# Substitutions at the interface of a galectin-directed nanobody

The starting design is a 125-residue nanobody modelled against a galectin, mainly through CDR2 and CDR3. All structures and binding outcomes here come from computation, not experiment.

Target: MASRFVLVKADVHCSWSKAPPRYRVYVNDELFAERTWIWRDVYLEENLQITADVGDYVISFHLIKPHRAELRVENVRVDIGPGHIVNGSTLRITE

Starting design: DVQLVESGGGLVQPGGSLRLSCAASGRDFSRYITGWFRQAPGKAREFVVAIFEGVTARDAVSLEGRFTISRDNAKNTVYLQINSLRPEDTAVYYCASVLVEDGYYGPGEDDFDYWGQGTLVTVSS

Computed backbone of the complex, before any changes:
């Protein structure tokens, strides 16, 4: 019934050989964000500000045209709000 | 051109907290990476943390979680919250920024084009 705000954080790592790739973040099959990998030599932390009803939401990250690039996502977690992560990638928003 | 003005430094006891502010002037502030460096007496200036869009860039100094960066787009201001302050955090803290174009960026001083004057944080022993 009522929407909840949840801040989801994740640590992201990317290796690439030609140009910094782009990647997309989906919440259940809906495009949530698109980023260009603009960084080198740092640890990156995604901050996803999600507003949704109680329920389960799959969060996924996809490289666009992965020309020998590899994206690794770790430590998906809820920082703020009524929810937690199940099986490493599913956001379960609770009452 | 971007001008950066830091504030919020001061004298604090170990275990305390401070919030530093970096007010930015100029157009298109959201298209800039903005972050923080620090320089302890007699040491090289070192990267702490930066933010661009919804992504925070961290290095060894900021990995342990005592440093939190945030951006307030309405005020064109970036904040650095420093918790659990220790004597080794004593340093001049500098705000730095760079316009994001077709390239990639790292934690080096040479990666940043604009610098504030610095704000001193002293943690008393």
């Amino acid at each position: 019934m009522a929407s909840r705000f949840v801040l989801v954080k994740a640590d992201v790592h990317c290796s690439w050989s030609k140009a910094p790739p782009r990647y997309r973040v989906y919440v259940n099959d809906e495009l949530f964000a698109e980023r260009t990998w603009i960084w080198r030599d740092v640890y990156l932390e995604e901050n996803l500000q999600i507003t949704a009803d109680v329920g389960d939401y799959v969060i996924s990250f996809h490289l666009i045209k992965p020309h020998r690039a590899e994206l690794r996502v770790e430590n998906v977690r809820v920082d703020i709000g009524p929810g937690h992560i199940v099986n490493g990638s599913t956001l379960r928003i609770t009452e | 051109d971007v001008q950066l003005v830091e504030s919020g430094g001061g004298l604090v006891q170990p275990g305390g907290s401070l919030r530093l502010s970096c007010a930015a002037s100029g157009r298109d502030f959201s298209r800039y990476i903005t972050g923080w460096f620090r320089q302890a007496p007699g040491k090289a200036r070192e990267f702490v943390v930066a933010i661009f869009e919804g992504v925070t860039a961290r290095d060894a100094v900021s990995l342990e979680g005592r440093f939190t960066i945030s951006r307030d787009n309405a005020k064109n201001t970036v904040y650095l919250q420093i918790n659990s302050l220790r004597p080794e955090d004593t340093a001049v803290y500098y705000c730095a920024s760079v316009l994001v174009e077709d390239g990639y960026y790292g934690p080096g001083e040479d990666d940043f084009d604009y610098w504030g004057q610095g704000t001193l944080v002293t943690v008393s022993s």

Numbering runs sequentially along each chain and follows no antibody scheme. The binder's CDR2 lies along the target strand Y43–N47, making backbone hydrogen bonds. CDR3 covers the target loop I38–V42, where binder D111 forms a salt bridge with R40. Binder I33 and F52 also rest against this loop. Each variant is built on the incumbent, the best design so far, and compared with it.

## Around the target loop I38–V42

Together, V100F and P107K in the binder are expected to lower affinity sharply. V100 lies against target I38, and P107 against D41 and V42, but the variant cannot be placed on the target with confidence. Either added bulk or the loss of proline's rigidity could be responsible.

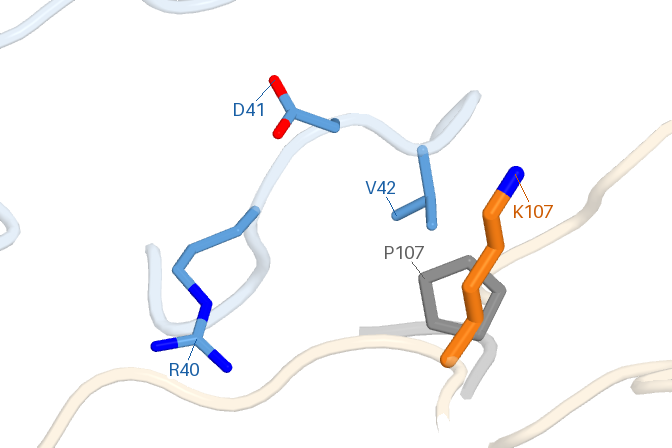
P107K near target R40, D41 and V42, with the old side chain in gray, the new one in orange and target residues in blue. Here and below, any dashes link polar atoms that lie close in one sampled model; the text follows the consensus of the predictions, so the two can differ.

The I33R/R58K variant is predicted to reduce binding. Binder K58 keeps the arginine's salt bridge to target E45, whereas R33 touches W39 but no longer I38. CDR2 also loses hydrogen bonds to target N47. A charge beside the hydrophobic I38/W39 pair is the likelier cause, though neither substitution is tested alone.

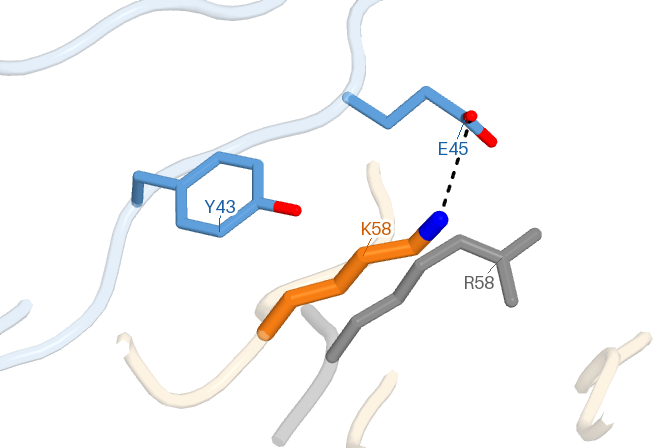
R58K with target Y43 and E45.

The binder with V100W and Y104D underperforms the incumbent in the model. Binder V100 contacts target I38, and Y104 spreads across W16, P20, I38 and R40. Neither replacement keeps a stable contact, and the binder shifts. Aspartate seems poorly suited to this largely nonpolar patch, and tryptophan may be too large.

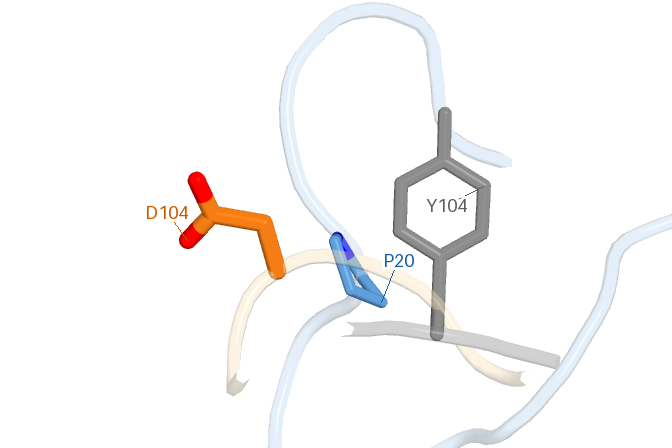
Y104D near target P20, with the old binder superimposed on the new pose.

P107E is predicted to weaken binding greatly. The proline's contacts with target D41 and V42 give way to an unreliable pose. Glutamate may be repelled by D41, but since the lysine variant also fares badly, the shape of the proline ring plausibly matters more than charge.

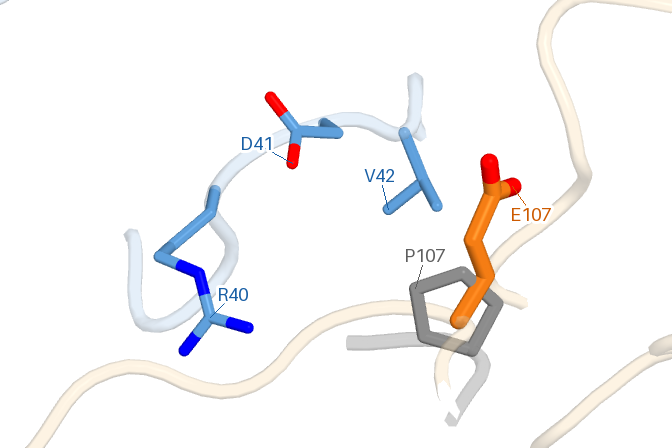
P107E near target R40, D41 and V42.

## CDR2 and the target strand

Carrying G54E, the binder forms a stronger predicted interaction than the incumbent. Like the glycine, E54 hydrogen-bonds to target N47 through its backbone, although the backbone-to-backbone bond is lost. These contacts do not explain the gain. G54E is carried forward.

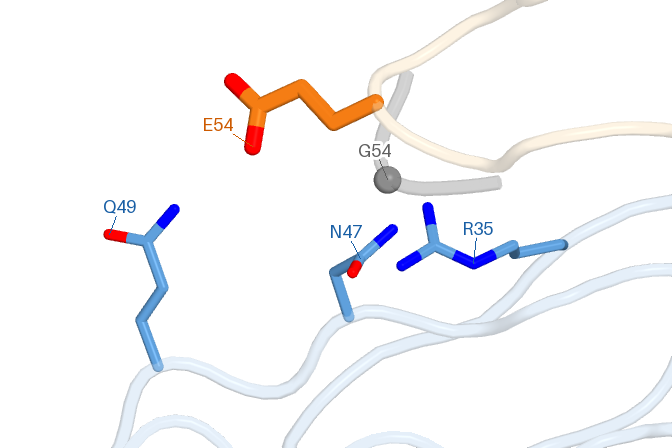
G54E with target R35, N47 and Q49.

R58G with V100L is expected to lower affinity substantially. Binder R58 lies against target Y43, bonds to its backbone and pairs with the charge of E45, while V100 touches I38. The variant has no dependable pose. Glycine removes the salt bridge and may loosen the strand pairing, but leucine's share is unknown.

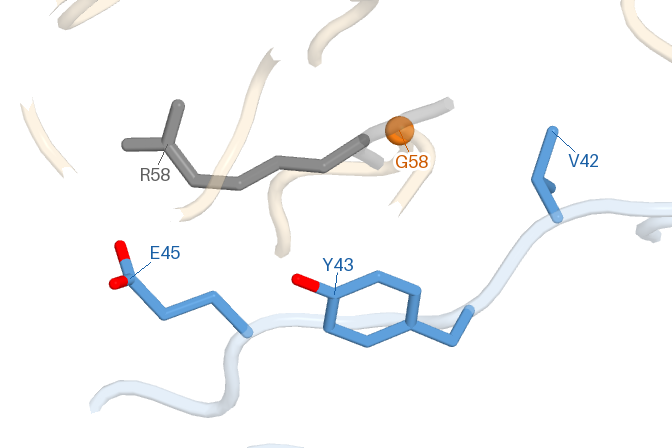
R58G near target V42, Y43 and E45.

Relative to the incumbent, T56E reduces computed binding. The glutamate retains the threonine's backbone bond to target E45 and adds a salt bridge to K9 and a hydrogen bond to N47. It also brings its negative charge close to E45. That repulsion, or the cost of shedding water, may outweigh the new bonds.

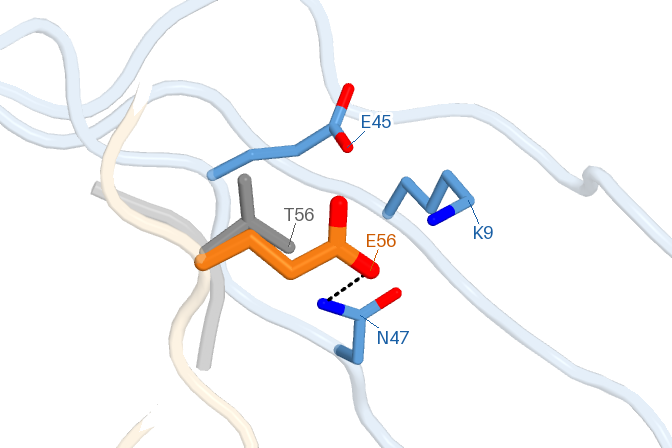
T56E with target K9, E45 and N47.

## Polar contacts and the CDR3 tyrosines

The binder with E54G and D111I is predicted to fall far behind the incumbent. The restored glycine only grazes target N47, and I111 loses the aspartate's salt bridge to R40 without finding another partner. The drop exceeds the earlier gain from G54E, suggesting that the salt bridge contributes too.

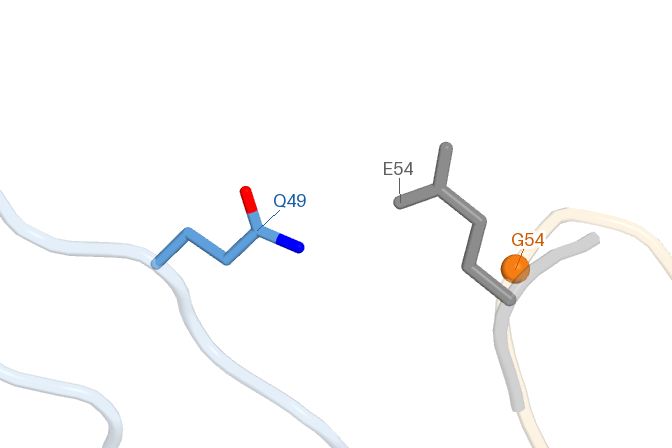
E54G near target Q49.

Y104K is predicted to weaken binding severely. Lysine keeps none of the tyrosine's packing against target W16, P20, I38 and R40, making only a backbone hydrogen bond to R40. Binder V100 and Y105 also lose contacts with I38. With both aspartate and lysine variants scoring below the incumbent, this patch appears to want nonpolar surface.

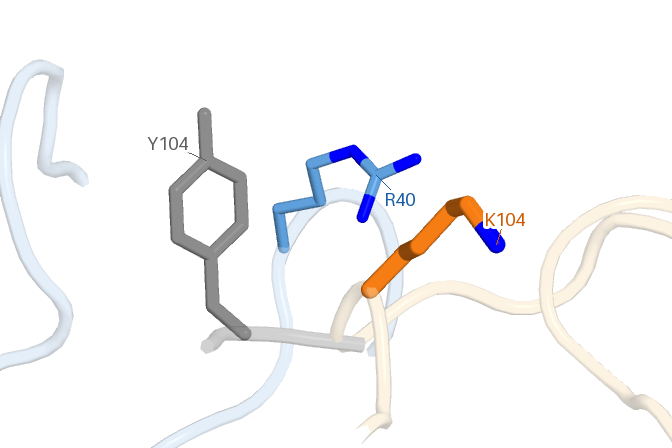
Y104K with target R40, the old binder overlaid on the new pose.

With E54Q and Y105G, the modelled interaction is much weaker than the incumbent's. Binder Q54 still bonds to target N47 and adds a hydrogen bond to Q49. Y105 packs against I38 and W39 and bonds to the backbone of I38 and R40, but glycine there hardly reaches the loop. The D111–R40 salt bridge also disappears, so loss of the tyrosine probably dominates.

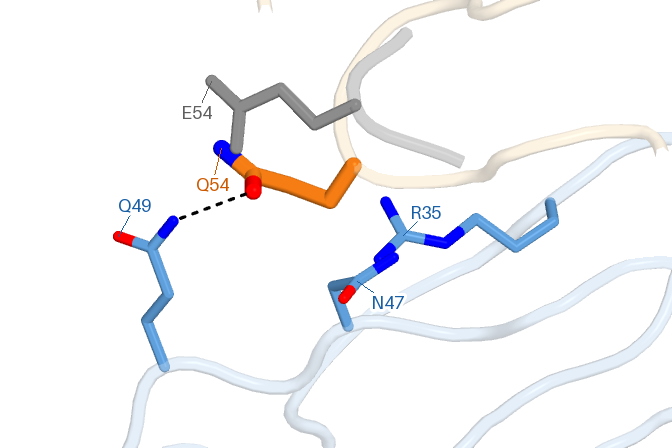
E54Q with target R35, N47 and Q49.

## Side chains facing target I38 and W39

I33V and F52E together are expected to lower affinity. Binder V33 touches target W39 as isoleucine does. E52 still contacts I38 but exchanges the phenylalanine's packing on W39 for a hydrogen bond. A carboxylate is probably a poor substitute for a ring here, although the smaller valine may contribute.

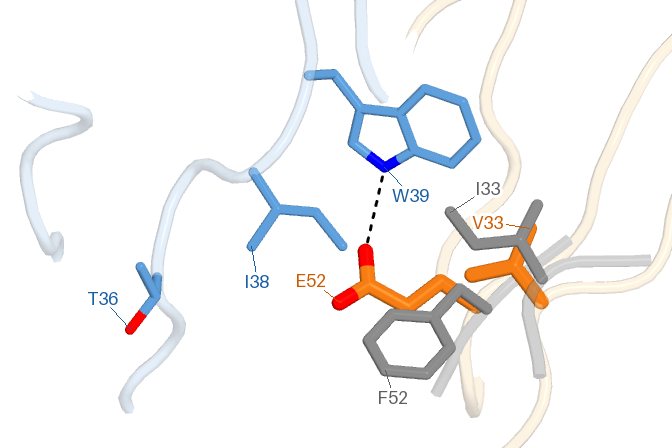
F52E and I33V with target T36, I38 and W39.

F52G reduces predicted binding by a wide margin. Without the ring, binder position 52 loses target I38 and W39, and the pose moves. Binder I33 leaves W39, while E54 trades its bond to N47 for a salt bridge with R35. The phenylalanine thus appears to hold the binder in position.

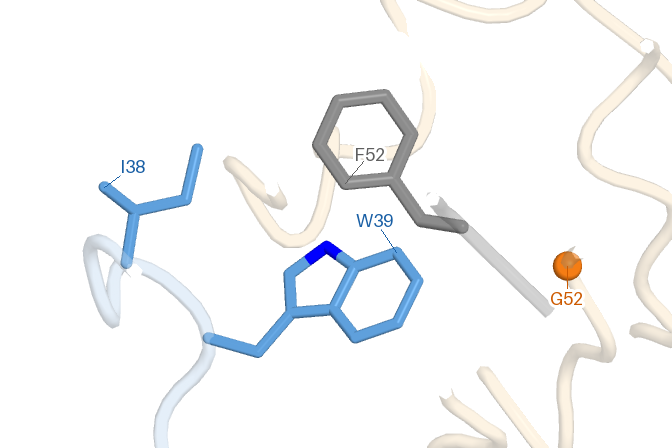
F52G with target I38 and W39.

## The strand pairing and its flanks

The binder with T56V and R58K is predicted to outbind the incumbent. Binder V56 keeps the backbone bond to target E45. K58 preserves the backbone bond to Y43 and the salt bridge to E45, and adds packing against E45. Valine favors strand geometry, which may help, but the contacts change little and neither substitution can be credited separately. Both are carried forward.

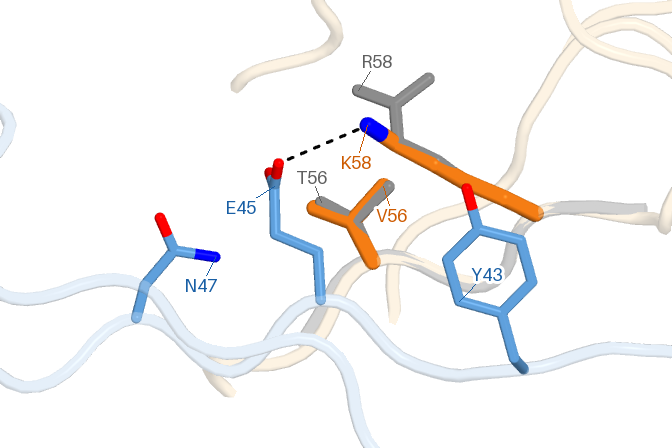
R58K and T56V with target Y43, E45 and N47.

D28T with V56I is predicted to weaken binding. Binder position 28 makes no lasting target contact with either side chain, and I56 keeps valine's backbone bond to target E45. The contacts offer no explanation for the loss.

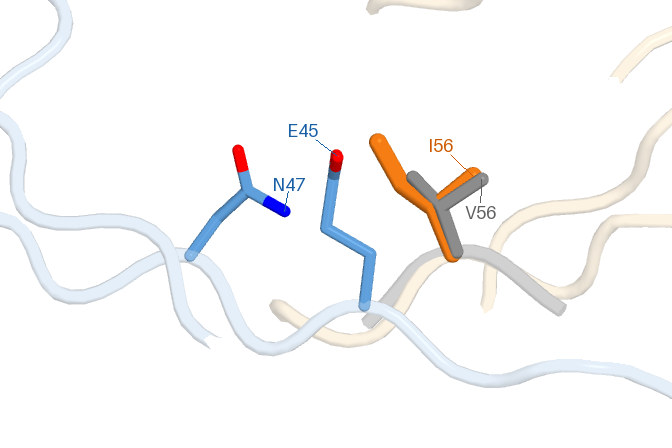
V56I with target E45 and N47.

Carrying D59Q, the binder roughly matches the incumbent in modelled affinity. Both side chains only brush target D41, V42 and Y43, so the charge at this position seems to matter little. The incumbent keeps D59.

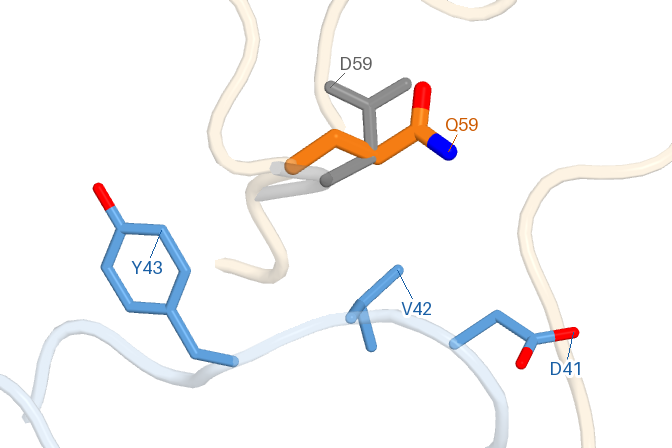
D59Q near target D41, V42 and Y43.

F52W and D59W together are expected to lower affinity greatly. Binder W52 contacts target I38 and W39 just as phenylalanine does, while W59 retains only a marginal contact with D41. Either large ring could be hard to accommodate, but the contacts do not account for so large a drop.

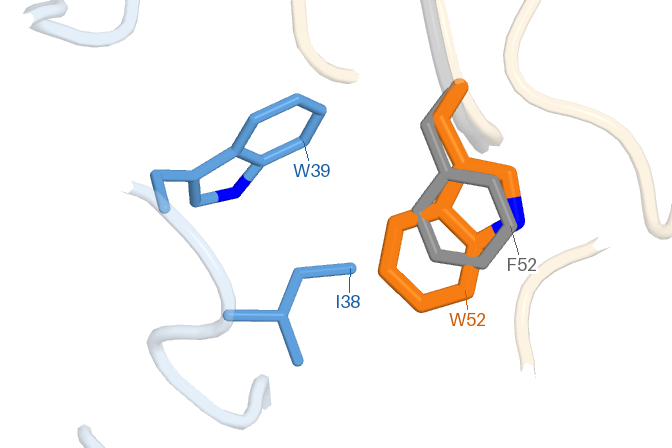
F52W with target I38 and W39.

## CDR2 register and CDR3 packing

The V55P/Y104I variant improves predicted binding. Binder I104 keeps the tyrosine's contacts with target W16, I38 and R40, adds P20 and W39, and makes a backbone hydrogen bond to R40. P55 gives up valine's packing against R35, L44 and E46 and takes over the E45 backbone bond from binder V56. CDR2 appears to slide by one residue, bringing binder E53 against R35. Either the fuller nonpolar packing or the new register could explain the gain, and both substitutions are carried forward.

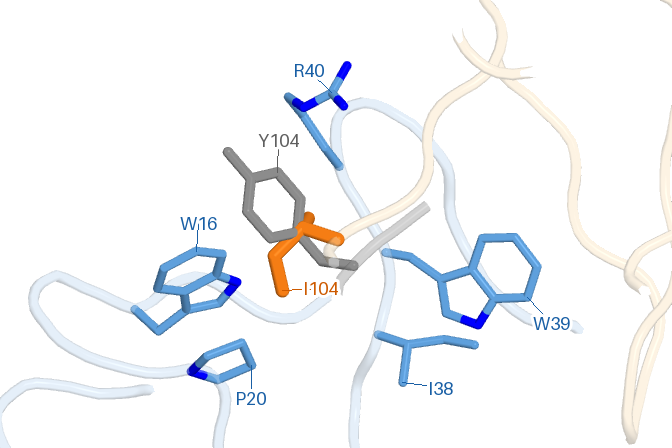
Y104I with target W16, P20, I38, W39 and R40.

The binder with Y105I and P107F is predicted to underperform the incumbent by far. Y105 and P107 together cover the target loop from I38 to V42, and without them the model finds no reliable placement. The result agrees with earlier variants at both positions but cannot separate them.

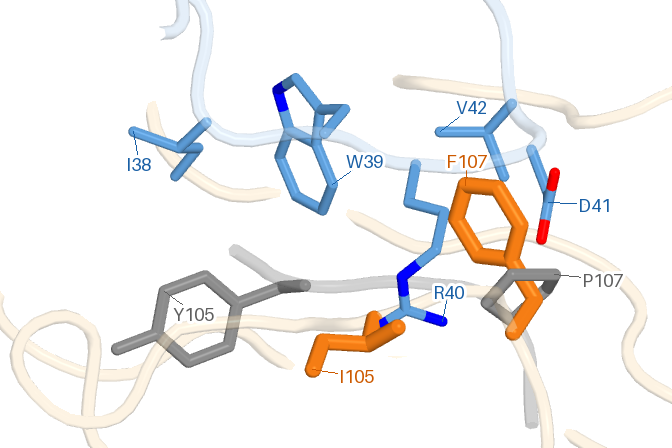
Y105I and P107F near target I38, W39, R40, D41 and V42, with the variant superimposed on the earlier design's pose.

## What the target wants from a binder

The best design carries G54E, V55P, T56V, R58K and Y104I. It is predicted to bind far better than the starting design, with a confidently modelled interface.

Final design: DVQLVESGGGLVQPGGSLRLSCAASGRDFSRYITGWFRQAPGKAREFVVAIFEEPVAKDAVSLEGRFTISRDNAKNTVYLQINSLRPEDTAVYYCASVLVEDGIYGPGEDDFDYWGQGTLVTVSS

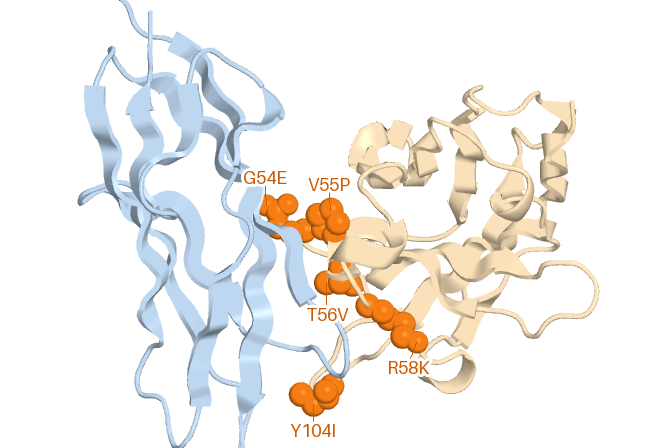
The final complex, with the target in pale blue, the binder in pale orange and side chains that differ from the start as orange spheres.

The predictions favor nonpolar cover over target I38 and W39, supplied by binder I33, F52, V100, I104 and Y105. They favor phenylalanine at 52 and an uncharged, hydrophobic side chain at 104, which also reaches target W16 and P20. Binder Y105 adds backbone bonds to the loop, P107 sits against D41 and V42, and D111 pairs with R40.

Along the target strand, the model favors backbone pairing, here from binder P55 to E45 and from A57 to Y43, with V56 packed between W39 and L44. Binder E53 and E54 form salt bridges with target R35. K58 has no steady contact in this final arrangement, and position 59 tolerates glutamine.

The predictions disfavor charge at binder position 104, glutamate at 56 or 107, and removal of the ring at 52. On evidence from paired substitutions only, they also discourage charge at 33 or 52, larger side chains at 100, and replacing Y105 or D111.